Researcher: The target is NusB, a transcription antitermination factor from Peptostreptococcaceae. Its site is a largely helical, hydrophobic surface with charged residues at the edges.

Target sequence: MDAREVGFKVLCDIEKNDNYSNIAINKHFKNLEISDMDRGLATELIYGVIENKYYLDYIINKLSKIKVKKMSTYVTIFLRMGTYQILFLASISDYAAVNETVKLSKK

Starting minibinder: GRAELERQLKGHKAAHKFFKQEKVNAQADLKAVIDGADDLEDPDVRQAQMALGLKIVLIKVVIAKPEILIPMTKRMLA

Predicted starting complex, target first:
């Protein structure tokens, strides 16, 4: 299980169950076998999306034909994660941010 | 030097052109998925539509990034 997959599952848990972020993170990271780098990236994605949720939605709404409020929870979270990586994580190429998000959506 | 700057500019133009073409390709793929579907409620069709829709919006973010980040920088400096 890679960083983006873990990050997605935690963000879905927070969105669907109104869990506090630290509780959702602890639940999904318990007994999880991932590298330190993947753990760091997952943590960055989770907190980055949470802290910037409304700004990310603002950008998505400007560029998407469909408004975030009319999207499914899964689509919204995929777009937030992808947009966050493109705008905030310089260490991730734009190509990787797009393609890894699309790949994640097919799981 | 000048040669390095020219290489960086050429790389930037190539990346921008790449994503513009990727957007056109993804939009054509989405149209083909919709036009070729016997049943738009088929889970495989809905999945393909979702994946291509995500790709198109994220490519739009990449293309718009210079315009997005300039206002962010101005706001931080003001």
């Amino acid at each position: 299980m890679d960083a983006r997959e873990v990050g997605f599952k935690v963000l879905c848990d927070i969105e669907k169950n109104d869990n506090y972020s630290n509780i959702a993170i602890n639940k999904h990271f318990k007994n999880l076998e991932i590298s330190d780098m993947d753990r760091g990236l997952a943590t960055e994605l989770i907190y980055g999306v949470i802290e910037n949720k409304y700004y990310l939605d603002y950008i998505i709404n400007k560029l998407s034909k469909i408004k975030v409020k009319k999207m499914s929870t899964y689509v919204t979270i995929f777009l937030r994660m992808g947009t966050y990586q493109i705008l905030f994580l310089a260490s991730i190429s734009d190509y990787a941010a797009v393609n890894e998000t699309v790949k994640l959506s097919k799981k | 030097g000048r040669a390095e700057l020219e290489r960086q500019l050429k790389g930037h133009k190539a990346a921008h052109k790449f994503f513009k073409q990727e957007k056109v390709n993804a939009q054509a793929d989405l149209k083909a998925v919709i036009d070729g579907a016997d049943d738009l409620e088929d889970p495989d069709v809905r999945q393909a539509q979702m994946a291509l829709g995500l790709k198109i919006v994220l490519i739009k973010v990449v293309i718009a990034k210079p315009e997005i980040l300039i206002p962010m920088t101005k706001r931080m400096l003001a």

How do they meet?

Modeller: Every structure and outcome here is computed, not measured. The binder's second helix lays Leu54, Leu58 and Val61 along the site, while its first helix brings Phe18 and Phe19 against target Tyr95.

Researcher: The first trial is F18M with L54Q. Binder Phe18 rests on target Tyr95, and Leu54 on target Val75, Phe78 and Leu79. What happens?

Modeller: Predicted binding is weaker. Met18 only grazes target Tyr95. Gln54 keeps its neighbours and hydrogen-bonds to target Ser105, but a polar amide may suit that greasy patch poorly.

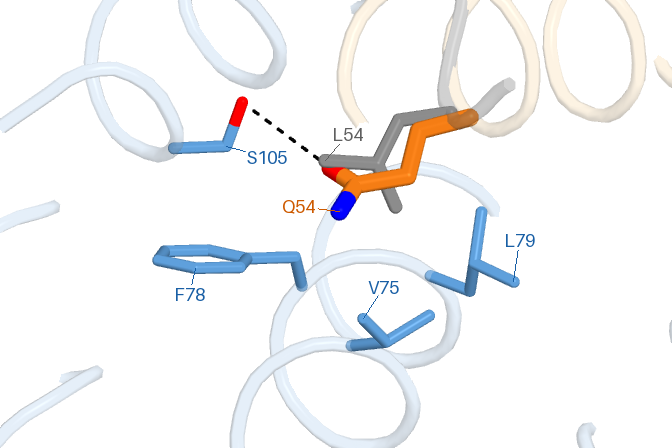
L54Q, with the old side chain gray, the new one orange, and target Val75, Phe78, Leu79 and Ser105 blue. These views use one predicted model apiece and draw its polar contacts as dashes; some don't hold up in repeat predictions, and the text doesn't count them.

Researcher: What about L54F on that same patch, with L69Y, where the leucine skims target Leu87?

Modeller: The pair is inferior by the score. Phe54 adds target Ser105 and Tyr69 settles against target Leu87, but binder Met50 and Lys65 lose those respective contacts. The larger rings may simply displace their neighbours.

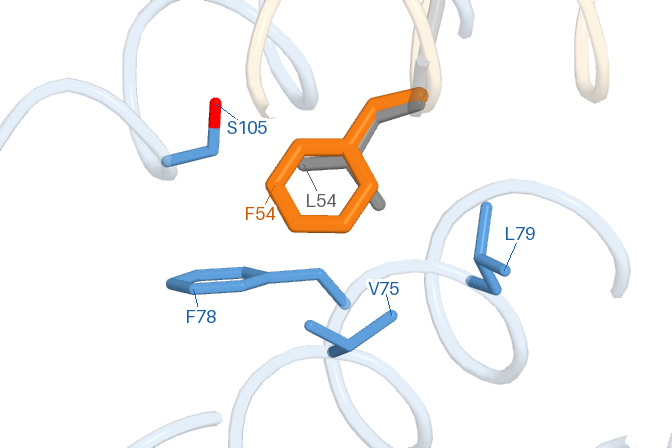
L54F beside target Val75, Phe78, Leu79 and Ser105.

Researcher: And K65W with I68F? Binder Lys65 touches target Ile86 and Leu87, hydrogen-bonds to the former's backbone and salt-bridges target Asp94. Binder Ile68 meets target Ile59 and Leu87.

Modeller: They are predicted to destabilize the complex greatly. No reliable pose emerges, though losing the salt bridge is a plausible cause.

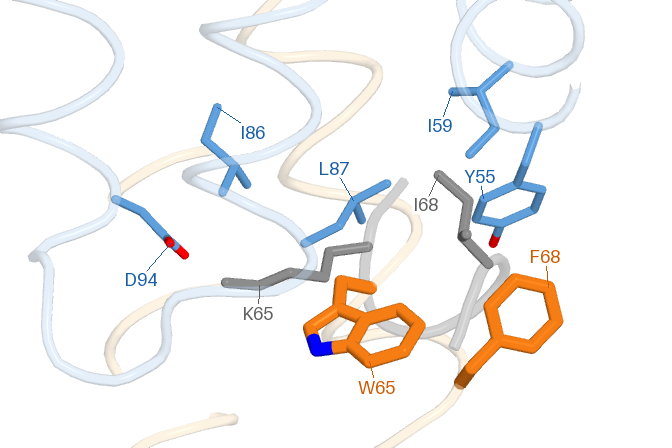
K65W and I68F near target Ile59, Ile86, Leu87 and Asp94.

Researcher: Next is F18M, beside target Tyr95, with L58P. Binder Leu58 nestles among target Leu79, Gly82, Ile86, Val98 and Thr101.

Modeller: This is predicted to bind far worse. Met18 makes no lasting contact, and Pro58 reaches only target Leu79 and Val98. Proline probably underfills the pocket and strains the helix.

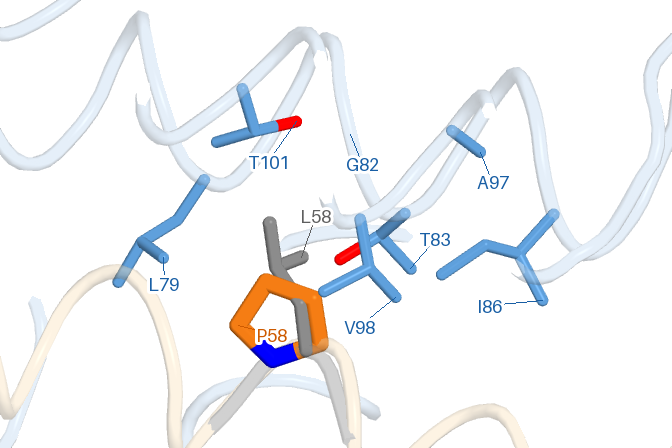
L58P among target Leu79, Gly82, Ile86, Val98 and Thr101.

Researcher: How about V61S and L69I? Binder Val61 sits against target Leu63, Thr83, Ile86 and Leu87, which binder Leu69 also brushes.

Modeller: Predicted binding is much weaker. Ser61 hardly reaches its neighbours and Ile69 has no stable contact. Serine is likely too small and polar here.

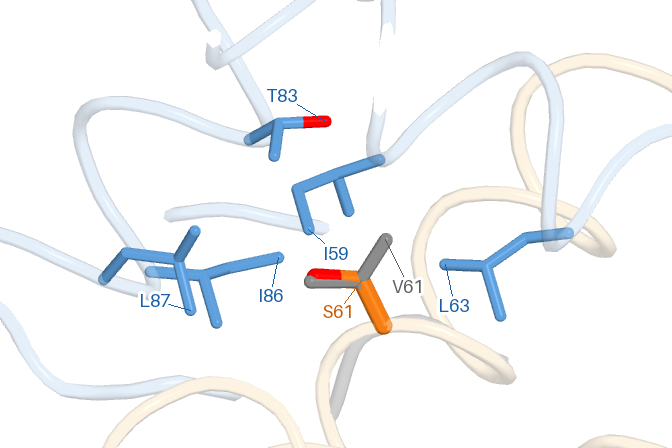
V61S facing target Leu63, Thr83, Ile86 and Leu87.

Researcher: What of M50K with V62A? Binder Met50 lies against target Val75 and Ser105, and Val62 against target Ile86 and Asp94.

Modeller: That is superior by the score and becomes the best design so far. Lys50 keeps target Val75, while Ala62 only skims its neighbours. The reduced contacts don't explain the gain.

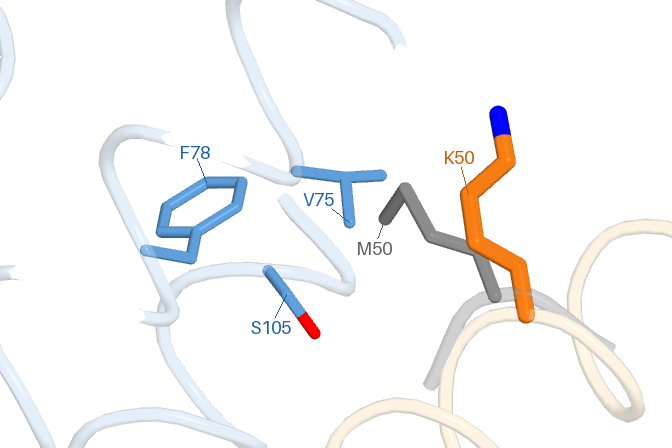
M50K beside target Val75, Phe78 and Ser105.

Researcher: On that design come L54F, K55R and K65R. Binder Leu54 now touches target Phe78, Leu79 and Val102, Lys55 touches target Val102, and Lys65 bonds to target Ile86 and Asp94.

Modeller: The trio is predicted to bind far worse, with no dependable placement. The bulkier side chains may crowd the interface, but none can be singled out.

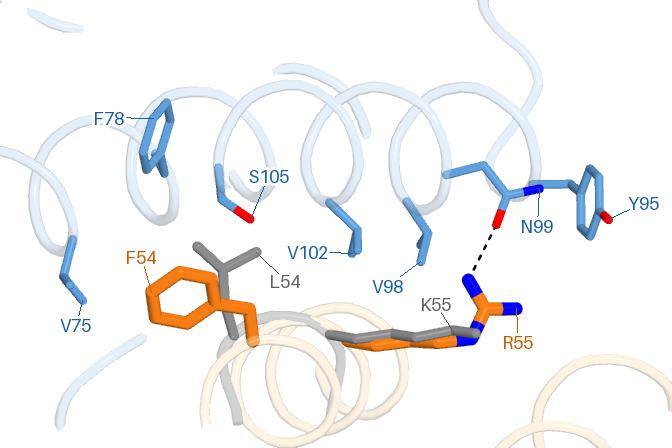
L54F and K55R near target Phe78, Val98 and Val102.

Researcher: And V57Q with A62P? Binder Val57 contacts target Ser64 and Leu79, while Ala62 grazes target Ile86 and Asp94.

Modeller: These swaps are predicted to destabilize the complex. Pro62 sits closer against both neighbours, but Gln57 makes only glancing contact and Lys50 leaves target Val75. Lost packing or a proline within the helix could be responsible.

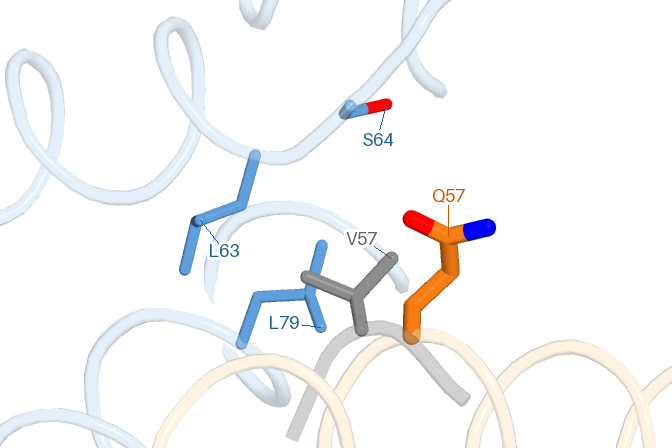
V57Q beside target Leu63, Ser64 and Leu79.

Researcher: Then F19V and L58V? Binder Phe19 leans on target Asp94 and Tyr95, and Leu58 occupies the pocket around target Gly82.

Modeller: The result is far inferior by the score, and its pose is uncertain. Valine may be too short at either position, and it favors helices less than leucine does.

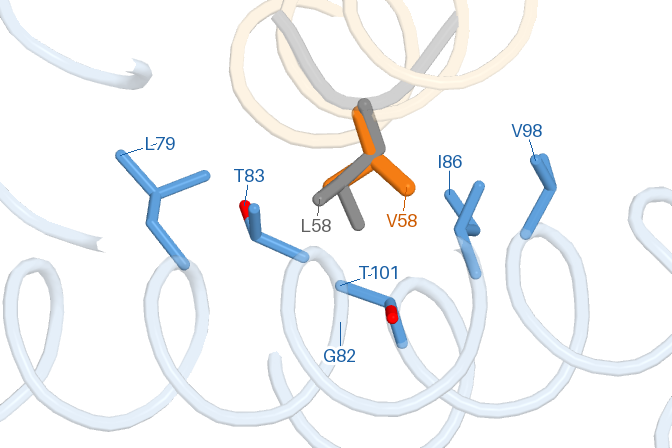
L58V among target Leu79, Gly82, Ile86 and Val98.

Researcher: What about K55Q with V61F? The lysine touches target Val102, and the valine target Leu63, Thr83, Ile86 and Leu87.

Modeller: Much weaker binding is predicted. Gln55 retains its contact, while Phe61 gains target Ile59 and Ile60 but loses Leu87. The ring may be too large to seat as valine does.

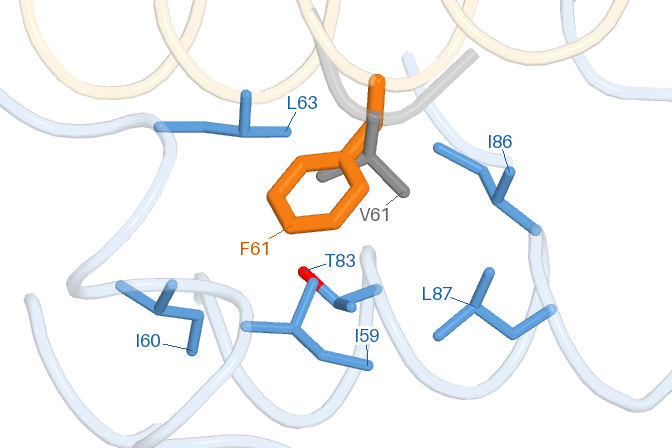
V61F facing target Ile59, Ile60, Leu63 and Leu87.

Researcher: Next are L54I and A64V. Binder Leu54 meets target Phe78, Leu79 and Val102, and Ala64 has no consistent partner.

Modeller: Together they are predicted to stabilize the complex, and both carry forward. Ile54 trades target Val102 for Val75, and Val64 reaches target Leu63. A closer hydrophobic fit at either position could account for it.

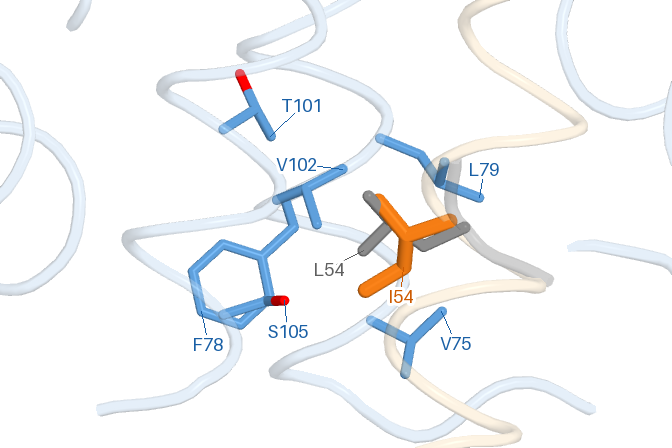
L54I beside target Val75, Phe78, Leu79 and Val102.

Researcher: What happens with K50M and A62V? Binder Lys50 rests on target Val75, and Ala62 brushes target Ile86 and Asp94.

Modeller: This is far inferior by the score to the best design so far. Met50 regains target Ser105 and Val62 presses on both neighbours, but Ile54 loses target Val75. Restored contacts need not mean a better design.

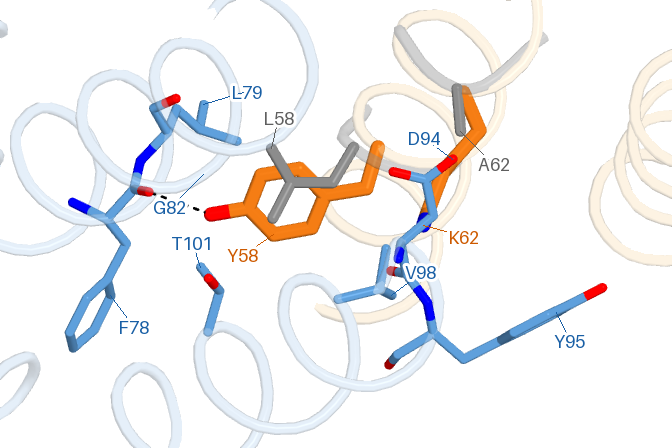
L58Y and A62K near target Leu79, Gly82, Asp94 and Val98.

Researcher: That skips a trial. Just before it, from the same design, come L58Y and A62K, replacing the leucine in the pocket at target Gly82 and the alanine skimming target Ile86 and Asp94.

Modeller: That pair is predicted to bind far worse, without a trustworthy pose. Tyrosine probably overfills the pocket, though the lysine may contribute. Neither it nor the K50M and A62V pair carries forward.

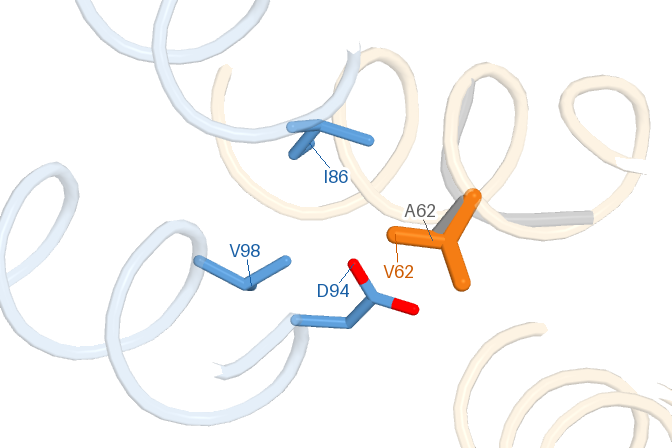
A62V beside target Ile86, Asp94 and Val98.

Researcher: And Q49R with A62V, at that same lightly touching alanine? Binder Gln49 has no regular target contact.

Modeller: Predicted binding is weaker. Arg49 stays unengaged, Val62 meets target Ile86 and Asp94, and Lys65 gains packing against target Ile86 and Leu87, so contacts don't explain it. The larger drop when A62V accompanies K50M hints that Lys50 is useful.

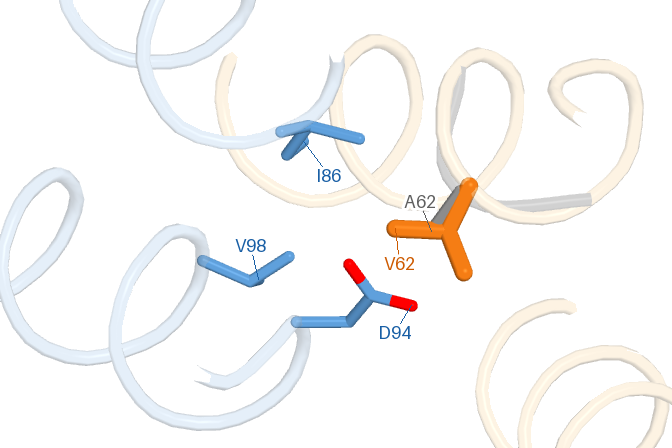
A62V with target Ile86, Asp94 and Val98.

Researcher: How do F18Y, K50L and K55F fare? The old residues touch target Tyr95, Val75 and Val102, respectively.

Modeller: They are predicted to destabilize the complex severely. Those contacts all persist, and binder Phe55 and Phe19 add target Val98. Perhaps the lysines suit partly exposed positions, where their stems can pack and their charges stay in water.

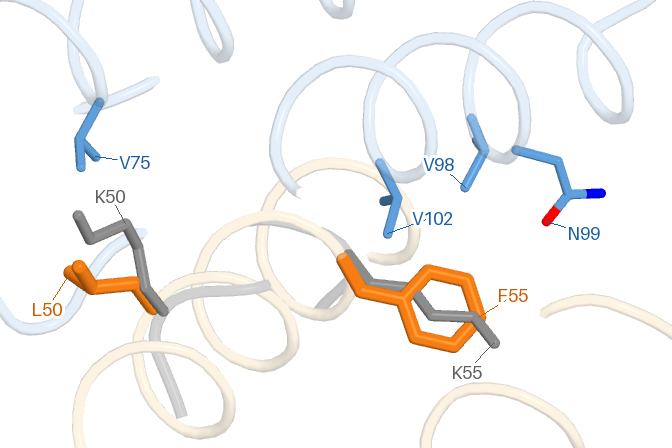
K55F and K50L near target Val75, Val98 and Val102.

Researcher: What of Q47R, K55I and I59V? Binder Gln47 hydrogen-bonds to the backbone of target Ser105, Lys55 meets target Val102, and binder Ile59 grazes target Val98.

Modeller: Predicted binding is far weaker. Ile55 and Val59 keep similar contacts, but Arg47 loses the hydrogen bond, Ala51 leaves target Lys106 and Val64 leaves target Leu63. The helix may be loosening at both ends of the site.

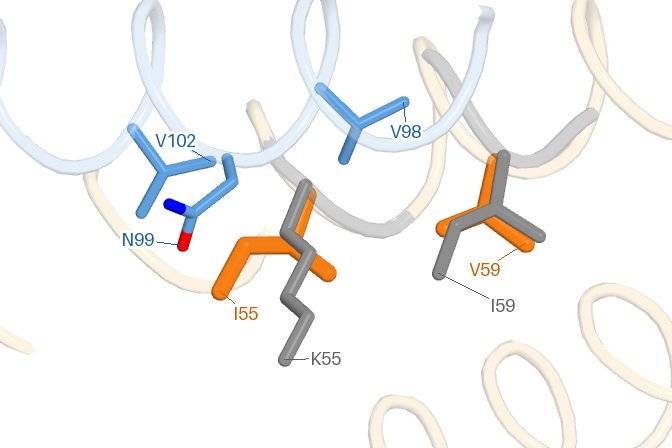
K55I and I59V near target Val98, Asn99 and Val102.

Researcher: And L58W with A62E? Binder Leu58 fills the pocket at target Gly82, and Ala62 lightly meets target Ile86 and Asp94.

Modeller: By the score, that is greatly inferior, and no pose is dependable. Tryptophan is probably too large, and glutamate may repel target Asp94.

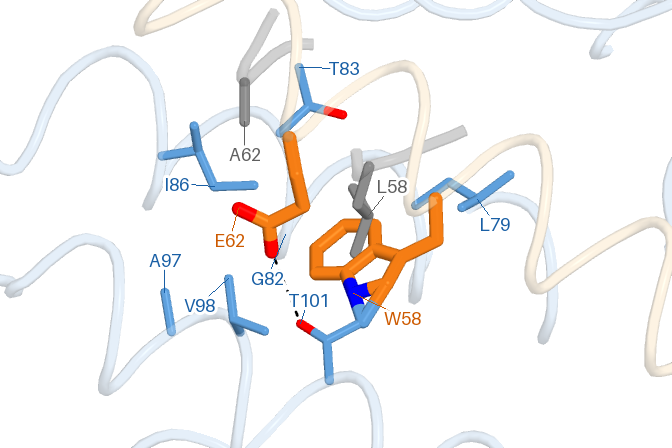
L58W and A62E near target Leu79, Gly82, Ile86 and Val98.

Researcher: What about A62V, V64A and P66K? Binder Ala62 skims target Ile86 and Asp94, Val64 touches target Leu63, and Pro66 has no lasting contact.

Modeller: This is predicted to bind better, and all three swaps are kept. Val62 fits against both neighbours, Ala64 lets go, Lys65 gains packing on target Ile86 and Leu87, and Lys66 salt-bridges target Asp94. The new charge pair and removal of a helical proline plausibly help, though no trial isolates P66K.

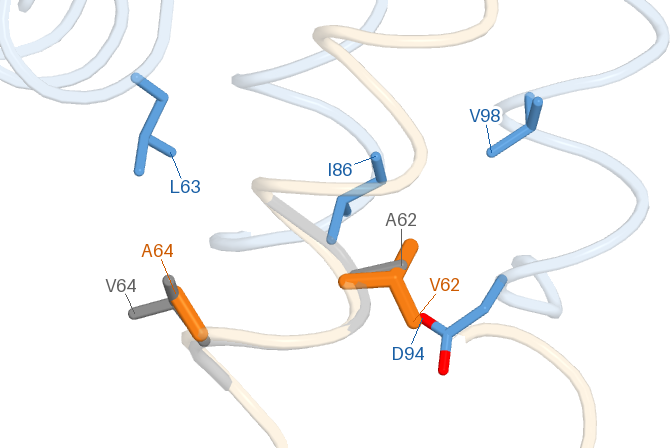
A62V and V64A near target Leu63, Ile86, Asp94 and Val98.

Researcher: Which design is best overall?

Modeller: That one, whose net swaps are M50K, L54I and P66K. It is far superior to the start by the score, with a confidently predicted interface.

Final sequence: GRAELERQLKGHKAAHKFFKQEKVNAQADLKAVIDGADDLEDPDVRQAQKALGIKIVLIKVVIAKKEILIPMTKRMLA

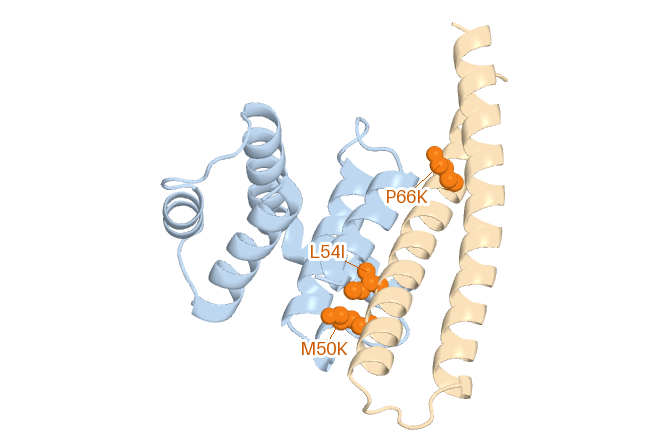
The final complex, with the target pale blue, the binder pale orange and side chains differing from the start as orange spheres.

Researcher: So what does this target want from a binder?

Modeller: The predictions favor a helix with medium-sized aliphatic side chains at its centre: Leu58 over target Gly82, Val61 between target Leu63 and Ile86, and isoleucine or leucine at binder position 54 against target Phe78 and Leu79. Binder Phe18 and Phe19 supply aromatic packing on target Tyr95.

Around that core they favor polar residues: Gln47 and Lys50 bonding to the backbone of target Ser105, Lys55 lying on target Val102, and Lys65 and Lys66 pairing with target Asp94. Binder positions 62 and 64 accept alanine or valine, depending on context.

Since swaps come in groups, individual preferences remain inferences. Still, the predictions argue against resizing binder Leu58 or Val61, putting rings or polar groups in the core, making the flanking lysines hydrophobic, and adding proline to the binding helix.